Editing a minibinder against a DUF192 domain

The starting design was a 92-residue minibinder, three helices preceded by a long loop, set against a DUF192 domain-containing protein from Mesoaciditogaceae. All structures here were predicted, and each effect was judged from the computed interface rather than measured.

Target: MSEKSREFFAEWLFDHKPEVVVINSIGMVEFFRIPFRISLKYIGNSYLFAVQIEKGERFELEIESDFNALCSDKYDAHTLLIVDSKSSIEIVEDYKV

Starting binder: KKRFSLPVRFRDLLAPGAAEKRKEYRKALIEREKDLQEEIEEDPGEEAEALKQLANNVKRQIAFVEEVERKLEAGEKVDLEEIKKKVEAESN

Here is the predicted structure of the unmutated complex.
């Protein structure tokens, strides 16, 4: 349900203020704190997820077009989960250590 | 439910003297997989598919870290791309 997931991603980001992004993939863990900008851009057969650190690094990760997006109190009500067959991205609001 | 949010980068897990951080990360992943499986069992449904996918990805990451640990303990060369491909092929 890639179109539904993409729409949910956009809606969630419009309504929320993310503070942390955590990315996990095989052999990769990335952790980003604000200030940053997040984007998800269709690039033909997939999406390009990007985190741009203000005046700093840019991280990019290709996400399968049939990715899932979930925000559920059964997992974590303050986290937007983006997941495909290889990677998970957690976009976290109201972050508490 | 404890959020999996260890502020680590994978390159920090491969640094000299990082054995304890690797163990801590692996233990956190194992605990996370257990929590995810419990959630999937308690509420099977539409949301469970995303959680199953996440649990599978966590399982692969555990296998990856274990293989890195095994190679380092055995004094073997650690080729991250080789290990990644091996884990992807075996855990599907």
């Amino acid at each position: 349900m890639s179109e539904k997931s993409r729409e949910f991603f956009a809606e969630w980001l419009f309504d929320h203020k993310p503070e942390v992004v955590v990315i996990n993939s095989i052999g990769m863990v990335e952790f980003f704190r604000i200030p940053f900008r997040i984007s998800l851009k269709y690039i033909g057969n997939s999406y390009l997820f990007a985190v741009q650190i203000e005046k700093g690094e840019r991280f990019e990760l290709e996400i399968e077009s049939d990715f899932n997006a979930l925000c559920s109190d059964k997992y974590d009500a303050h986290t937007l989960l983006i997941v495909d067959s290889k990677s998970s991205i957690e976009i976290v609001e109201d972050y508490k250590v | 439910k404890k959020r999996f949010s260890l502020p680590v980068r994978f390159r920090d897990l491969l640094a000299p003297g990082a054995a304890e951080k690797r163990k801590e990360y692996r233990k956190a992943l194992i605990e996370r997989e257990k929590d995810l499986q419990e959630e999937i069992e308690e509420d099977p449904g539409e949301e469970a598919e995303a959680l199953k996918q996440l649990a599978n990805n966590v399982k692969r990451q555990i296998a990856f870290v274990e293989e890195v640990e095994r190679k380092l303990e055995a004094g073997e060369k650690v080729d991250l791309e080789e290990i990644k491909k091996k884990v992807e092929a075996e855990s599907n």

The binder's opening loop ran along the target strand bearing Val29 and Phe31. Helix 1 reached target Lys74, Tyr75 and Glu90, helix 2 stretched from target Leu70 across Leu81 and Val83 to Ile26, and helix 3 also touched Ile26. Every edit was made to the binder, and each mutant was compared with the baseline, the best design so far.

1. Arg3His, Glu47Phe and Gln61Tyr together made no predicted difference. Binder position 3 lost its salt bridge to target Asp76, and position 47 its hydrogen bond to target Ser72. In helix 2, Tyr61 replaced the glutamine's hydrogen bonds with new ones to the backbone of target Asn24, Lys86 and Ser88, so gains may have offset losses.

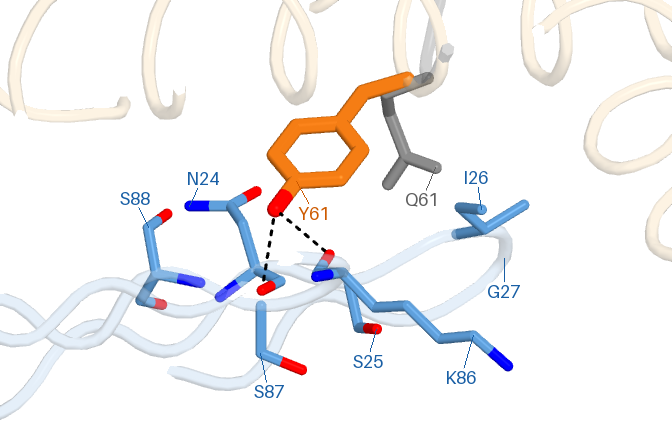
Gln61Tyr near target Asn24, Lys86 and Ser88, with the old side chain gray, the new one orange and target residues blue. These views use one predicted model apiece and draw its polar contacts as dashes; only those that persist from model to model count as bonds in the text.

2. Phe64Tyr was a poorer predicted binder. This helix 2 ring still lay against target Ile26 and Gly27, but binder Phe10 and Tyr25 lost hydrogen bonds to target Val29 and Asn24. The added hydroxyl may have suited this nonpolar spot badly and shifted the fit.

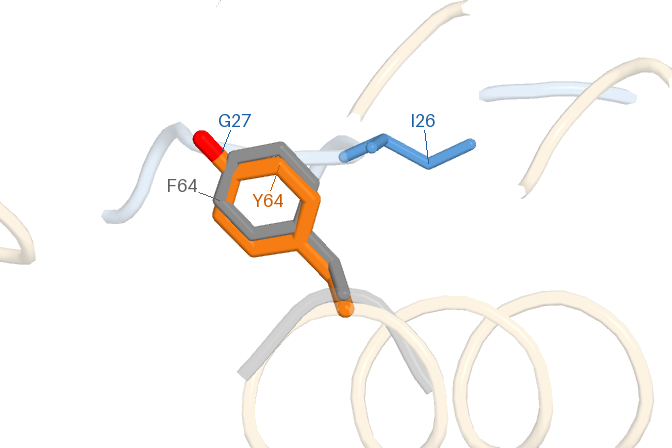
Phe64Tyr beside target Ile26 and Gly27.

3. Combining Phe64Tyr with Lys84Arg and Glu88Ala brought a large predicted loss. All three binder positions had leaned on target Ile26. Arg84 still did, but Tyr64 kept only target Gly27, and the short Ala88 hardly reached. Thinner cover over Ile26 plausibly deepened the loss seen with tyrosine alone.

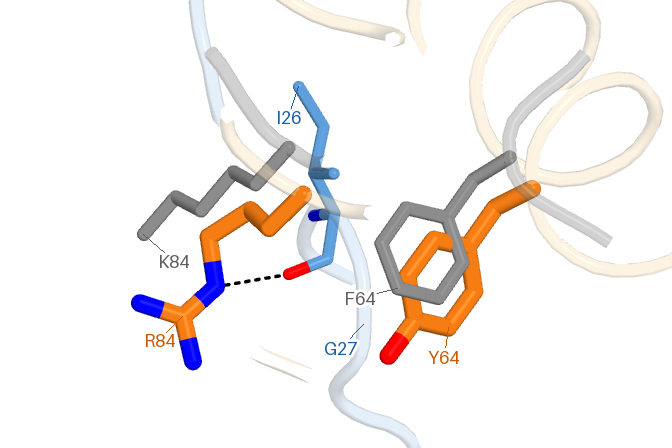
Phe64Tyr and Lys84Arg with target Ile26 and Gly27.

4. Ala50Val gave a predicted gain and became the baseline. Like the alanine, this helix 2 valine met target Asn68 and Leu70, and its two extra methyl groups probably filled the space better. Nearby, binder Gln53 gained a hydrogen bond to the backbone of target Asp84.

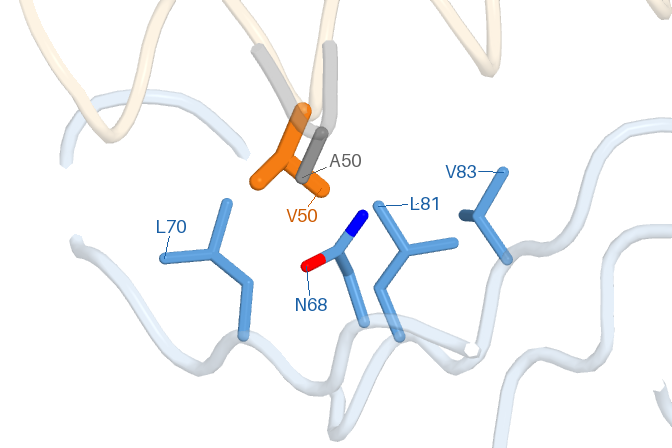
Ala50Val among target Asn68, Leu70, Leu81 and Val83.

5. Pro7Ala left predicted binding unchanged. Either residue rested on target Phe31 from the opening loop, suggesting that proline's rigid ring was unnecessary.

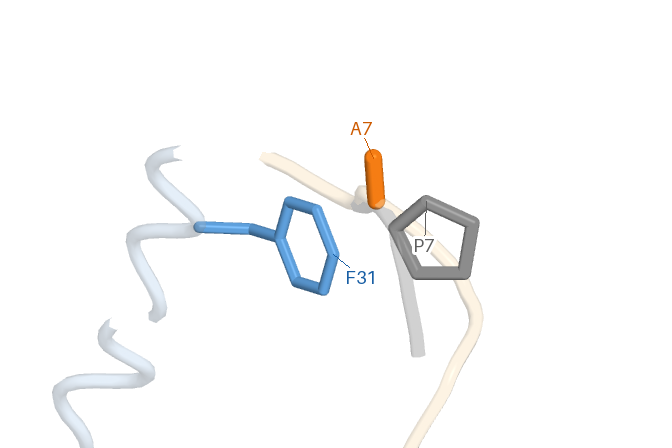
Pro7Ala against target Phe31.

6. Val8Arg, Arg9Asn and Glu47Gly made a poorer predicted binder. Arg8 put a positive charge near target Arg33, Asn9 gave up salt bridges to target Glu30 and Glu57, and Gly47 scarcely met target Leu70. Binder Phe10 also lost its backbone bond to target Val29. Repulsion and lost packing could both have contributed.

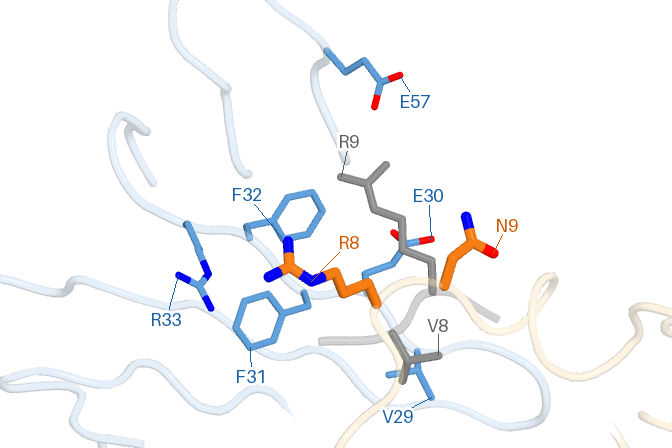
Val8Arg and Arg9Asn near target Glu30, Arg33 and Glu57.

7. With Ser5Asn, Leu36Tyr and Asp43Asn came a predicted loss. Asn5 gained a hydrogen bond to target Tyr95, but Tyr36 in helix 1 left target Tyr75, and the uncharged Asn43 let go of target Lys74. Binder Arg32 and Leu51 also lost Tyr75, so disruption around that ring was a plausible cause.

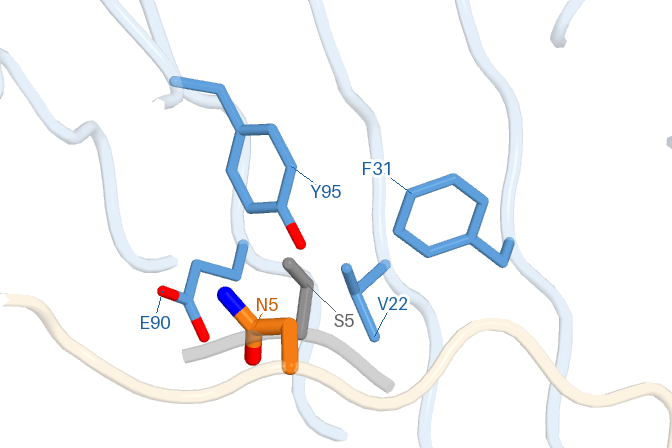
Ser5Asn with target Val22, Phe31 and Tyr95.

8. Arg9Asn alone was neutral for predicted binding. The loop residue traded its salt bridges with target Glu30 and Glu57 for a hydrogen bond to the backbone of target Phe31. Those charge pairs seemed dispensable, as exposed ones often are.

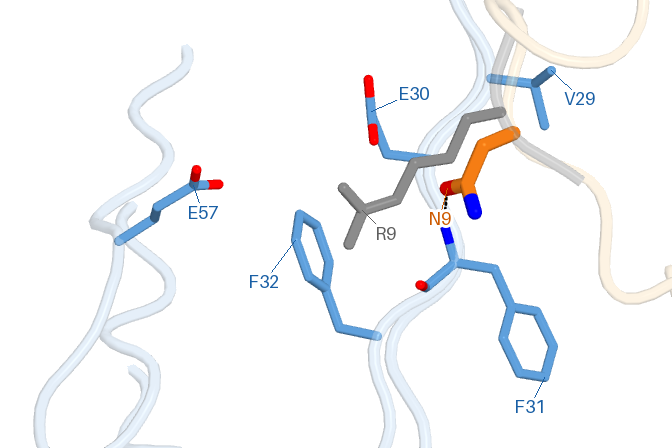
Arg9Asn near target Glu30, Phe31 and Glu57.

9. Leu36Met, Glu39Gln and Glu47Val yielded neither a predicted gain nor a loss. Met36 only grazed target Tyr75, while Gln39 stayed on target Lys74. Val47 lost the hydrogen bond to target Ser72 but lay against it, Leu70 and Lys74, perhaps compensating.

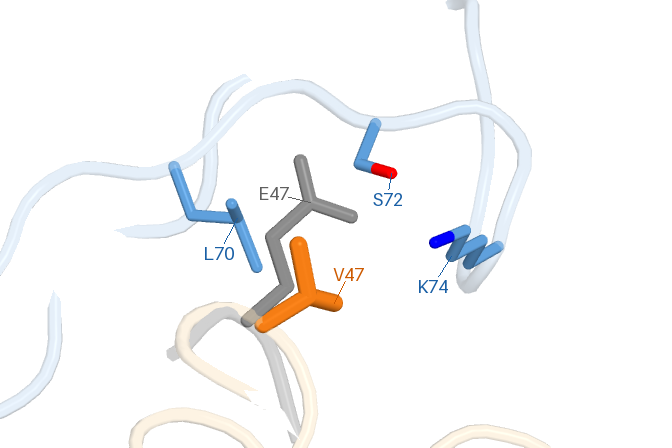
Glu47Val beside target Leu70, Ser72 and Lys74.

10. Leu6Tyr, Pro7Lys and Lys84Glu produced a poorer predicted binder. Tyr6 found no lasting partner, and Glu84 stayed on target Ile26. Lys7 kept target Phe31 and reached Tyr95, but approached the like-charged Arg33, while binder Arg9 lost target Glu30. As in mutant 6, repulsion was a suspect, though not isolated.

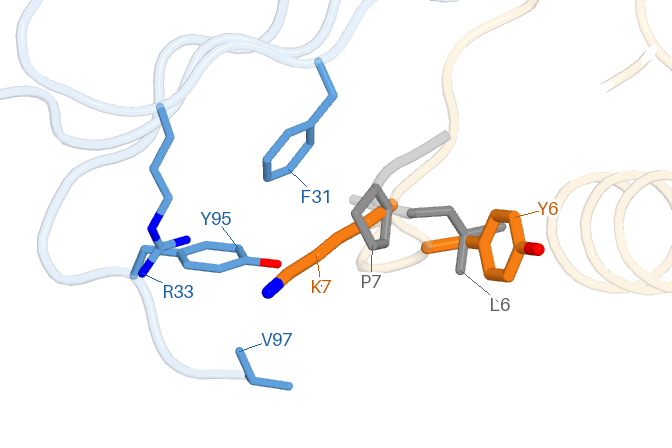
Pro7Lys and Leu6Tyr near target Phe31, Arg33 and Tyr95.

11. Glu47Leu on its own caused a predicted loss. Leucine still touched target Leu70 and Ser72 but could not hydrogen-bond to the serine, and binder Leu51 slipped off Leu70. Both contacts had also vanished in the neutral mutants 1 and 9, so they did not fully explain this result.

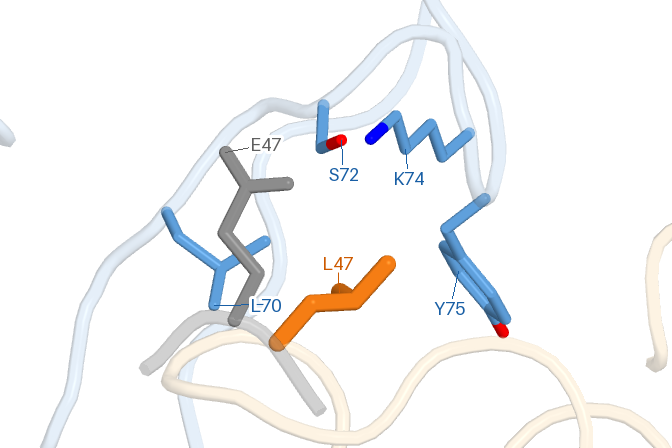
Glu47Leu with target Leu70, Ser72, Lys74 and Tyr75.

12. Arg9Asn, Asp12Glu and Asp43Asn matched the baseline in predicted binding. Neither Asn9 nor Glu12 held a steady contact. Asn43, in the loop after helix 1, stayed against target Lys74 without the salt bridge, suggesting that this charge pair was also optional.

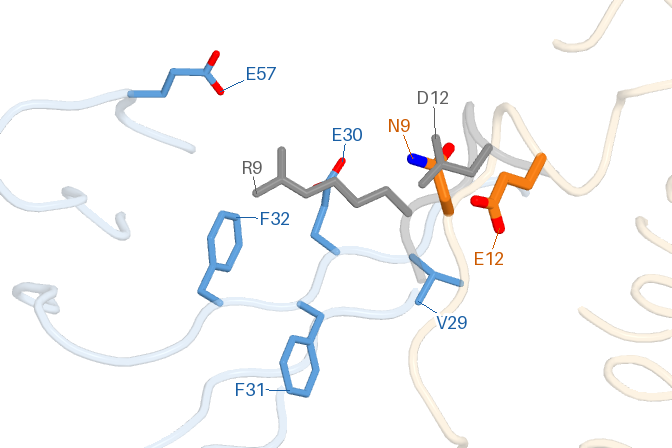
Arg9Asn and Asp12Glu near target Val29, Glu30 and Glu57.

13. Arg32Ile, Asp43Asn and Gln61Met made a far poorer predicted binder. Ile32 lost the arginine's hydrogen bond to target Tyr75 and salt bridge to Glu90. Met61 touched target Asn24 but dropped the bonds to the backbone of Ser25, Gly27 and Met28. Asn43 hardly reached target Lys74, but had been tolerated before, so the other two edits were likelier causes.

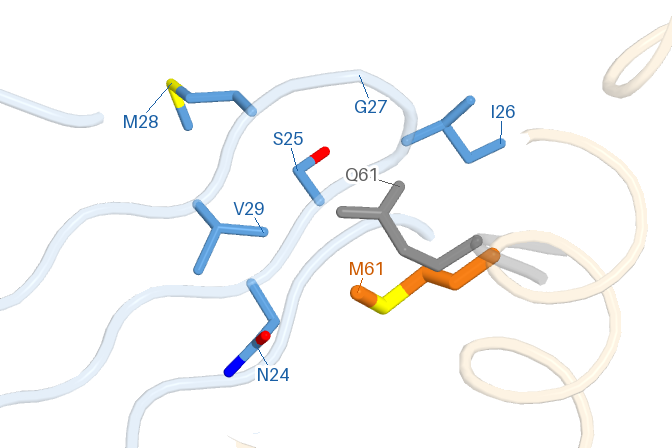
Gln61Met beside target Asn24, Ser25, Gly27 and Met28.

14. Pro7Ala, Arg9Asn and Gln53Leu delivered a predicted gain, and all three entered the baseline. Ala7 and Asn9 contacted target Phe31 as they had singly. In helix 2, Leu53 shed hydrogen bonds to target Asn68 and Asp84 and kept Val83, a natural nonpolar partner. Since the loop edits had each been neutral, leucine was the likely contributor, although it was never tried alone.

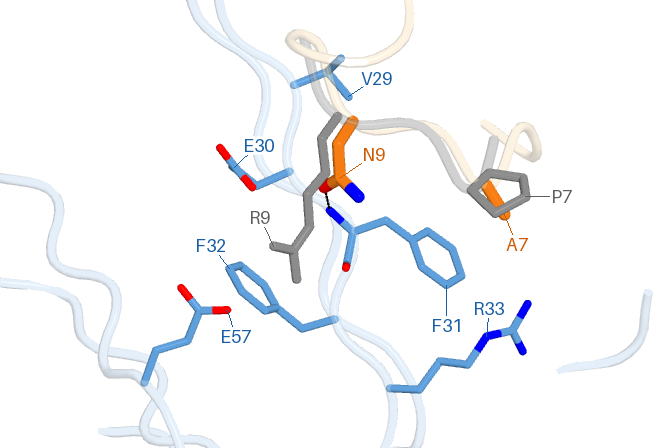
Arg9Asn and Pro7Ala near target Glu30, Phe31 and Glu57.

15. Val8Leu, Glu39Pro and Val65Ala made a better predicted binder, which became the baseline. Where valine had only brushed the target strand, Leu8 lay on Val29 and paired with its backbone. Pro39 kept target Lys74, and position 65 remained out of contact. Binder Arg3 gained target Val22 and Glu90, while Ala7 and Asn9 left Phe31. The resettled loop may have explained the gain, but no edit was isolated.

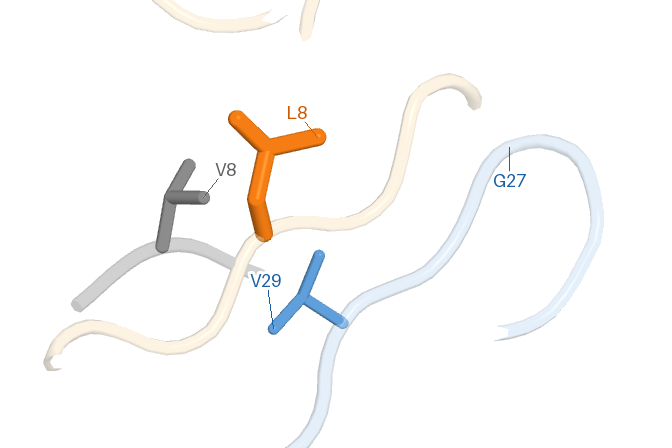
Val8Leu by target Gly27 and Val29, with the old binder laid onto the new pose.

16. Arg32Thr, Pro39Arg and Leu51Met resulted in a predicted loss. Thr32 reached neither target Tyr75 nor Glu90. Arg39 moved from target Lys74 to Tyr75, and Met51 exchanged target Leu70 for Lys74. As in mutant 13, losing the long, charged Arg32 was a plausible but unproven cause.

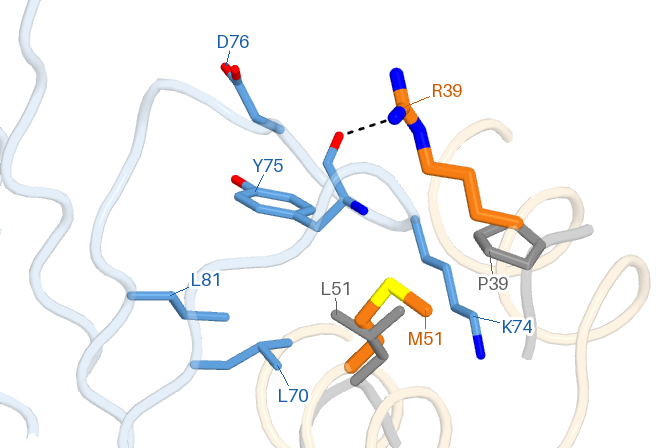
Leu51Met and Pro39Arg around target Leu70, Lys74 and Tyr75.

The best design was mutant 15, carrying Pro7Ala, Val8Leu, Arg9Asn, Glu39Pro, Ala50Val, Gln53Leu and Val65Ala. It was a far better predicted binder than the start, with a confidently modelled interface.

Final binder: KKRFSLALNFRDLLAPGAAEKRKEYRKALIEREKDLQEPIEEDPGEEAEVLKLLANNVKRQIAFAEEVERKLEAGEKVDLEEIKKKVEAESN

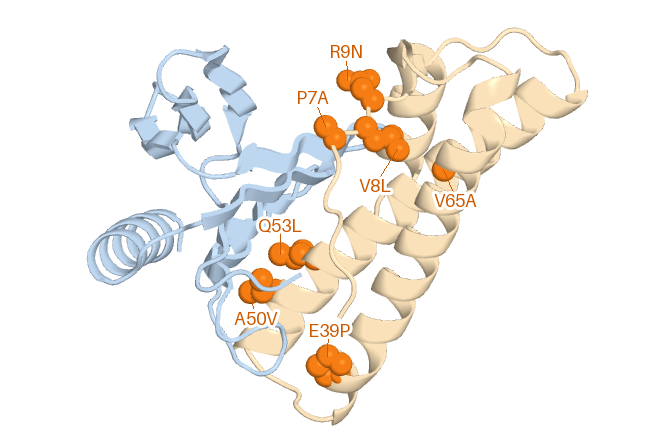
The final complex, with the target pale blue, the binder pale orange and side chains differing from the start as orange spheres.

For this target, the predictions favored a nonpolar face on binder helix 2: Val50 and Leu51 on target Leu70, Leu54 on Tyr75 and Leu81, probably Leu53 by Val83, and Phe64 on Ile26 and Gly27. They also favored an opening loop paired with the target backbone, with binder Leu8 on Val29.

Among polar residues, the results supported keeping binder Arg32 against target Tyr75 and Glu90, and more tentatively a hydrogen-bonding side chain at 61, whereas the salt bridges from binder positions 9 and 43 appeared expendable. The clearest things to avoid were tyrosine at binder position 64 and leucine at 47. Combined edits also cautioned against positive charge at 7 or 8, near target Arg33, and against thinning the cover over target Ile26.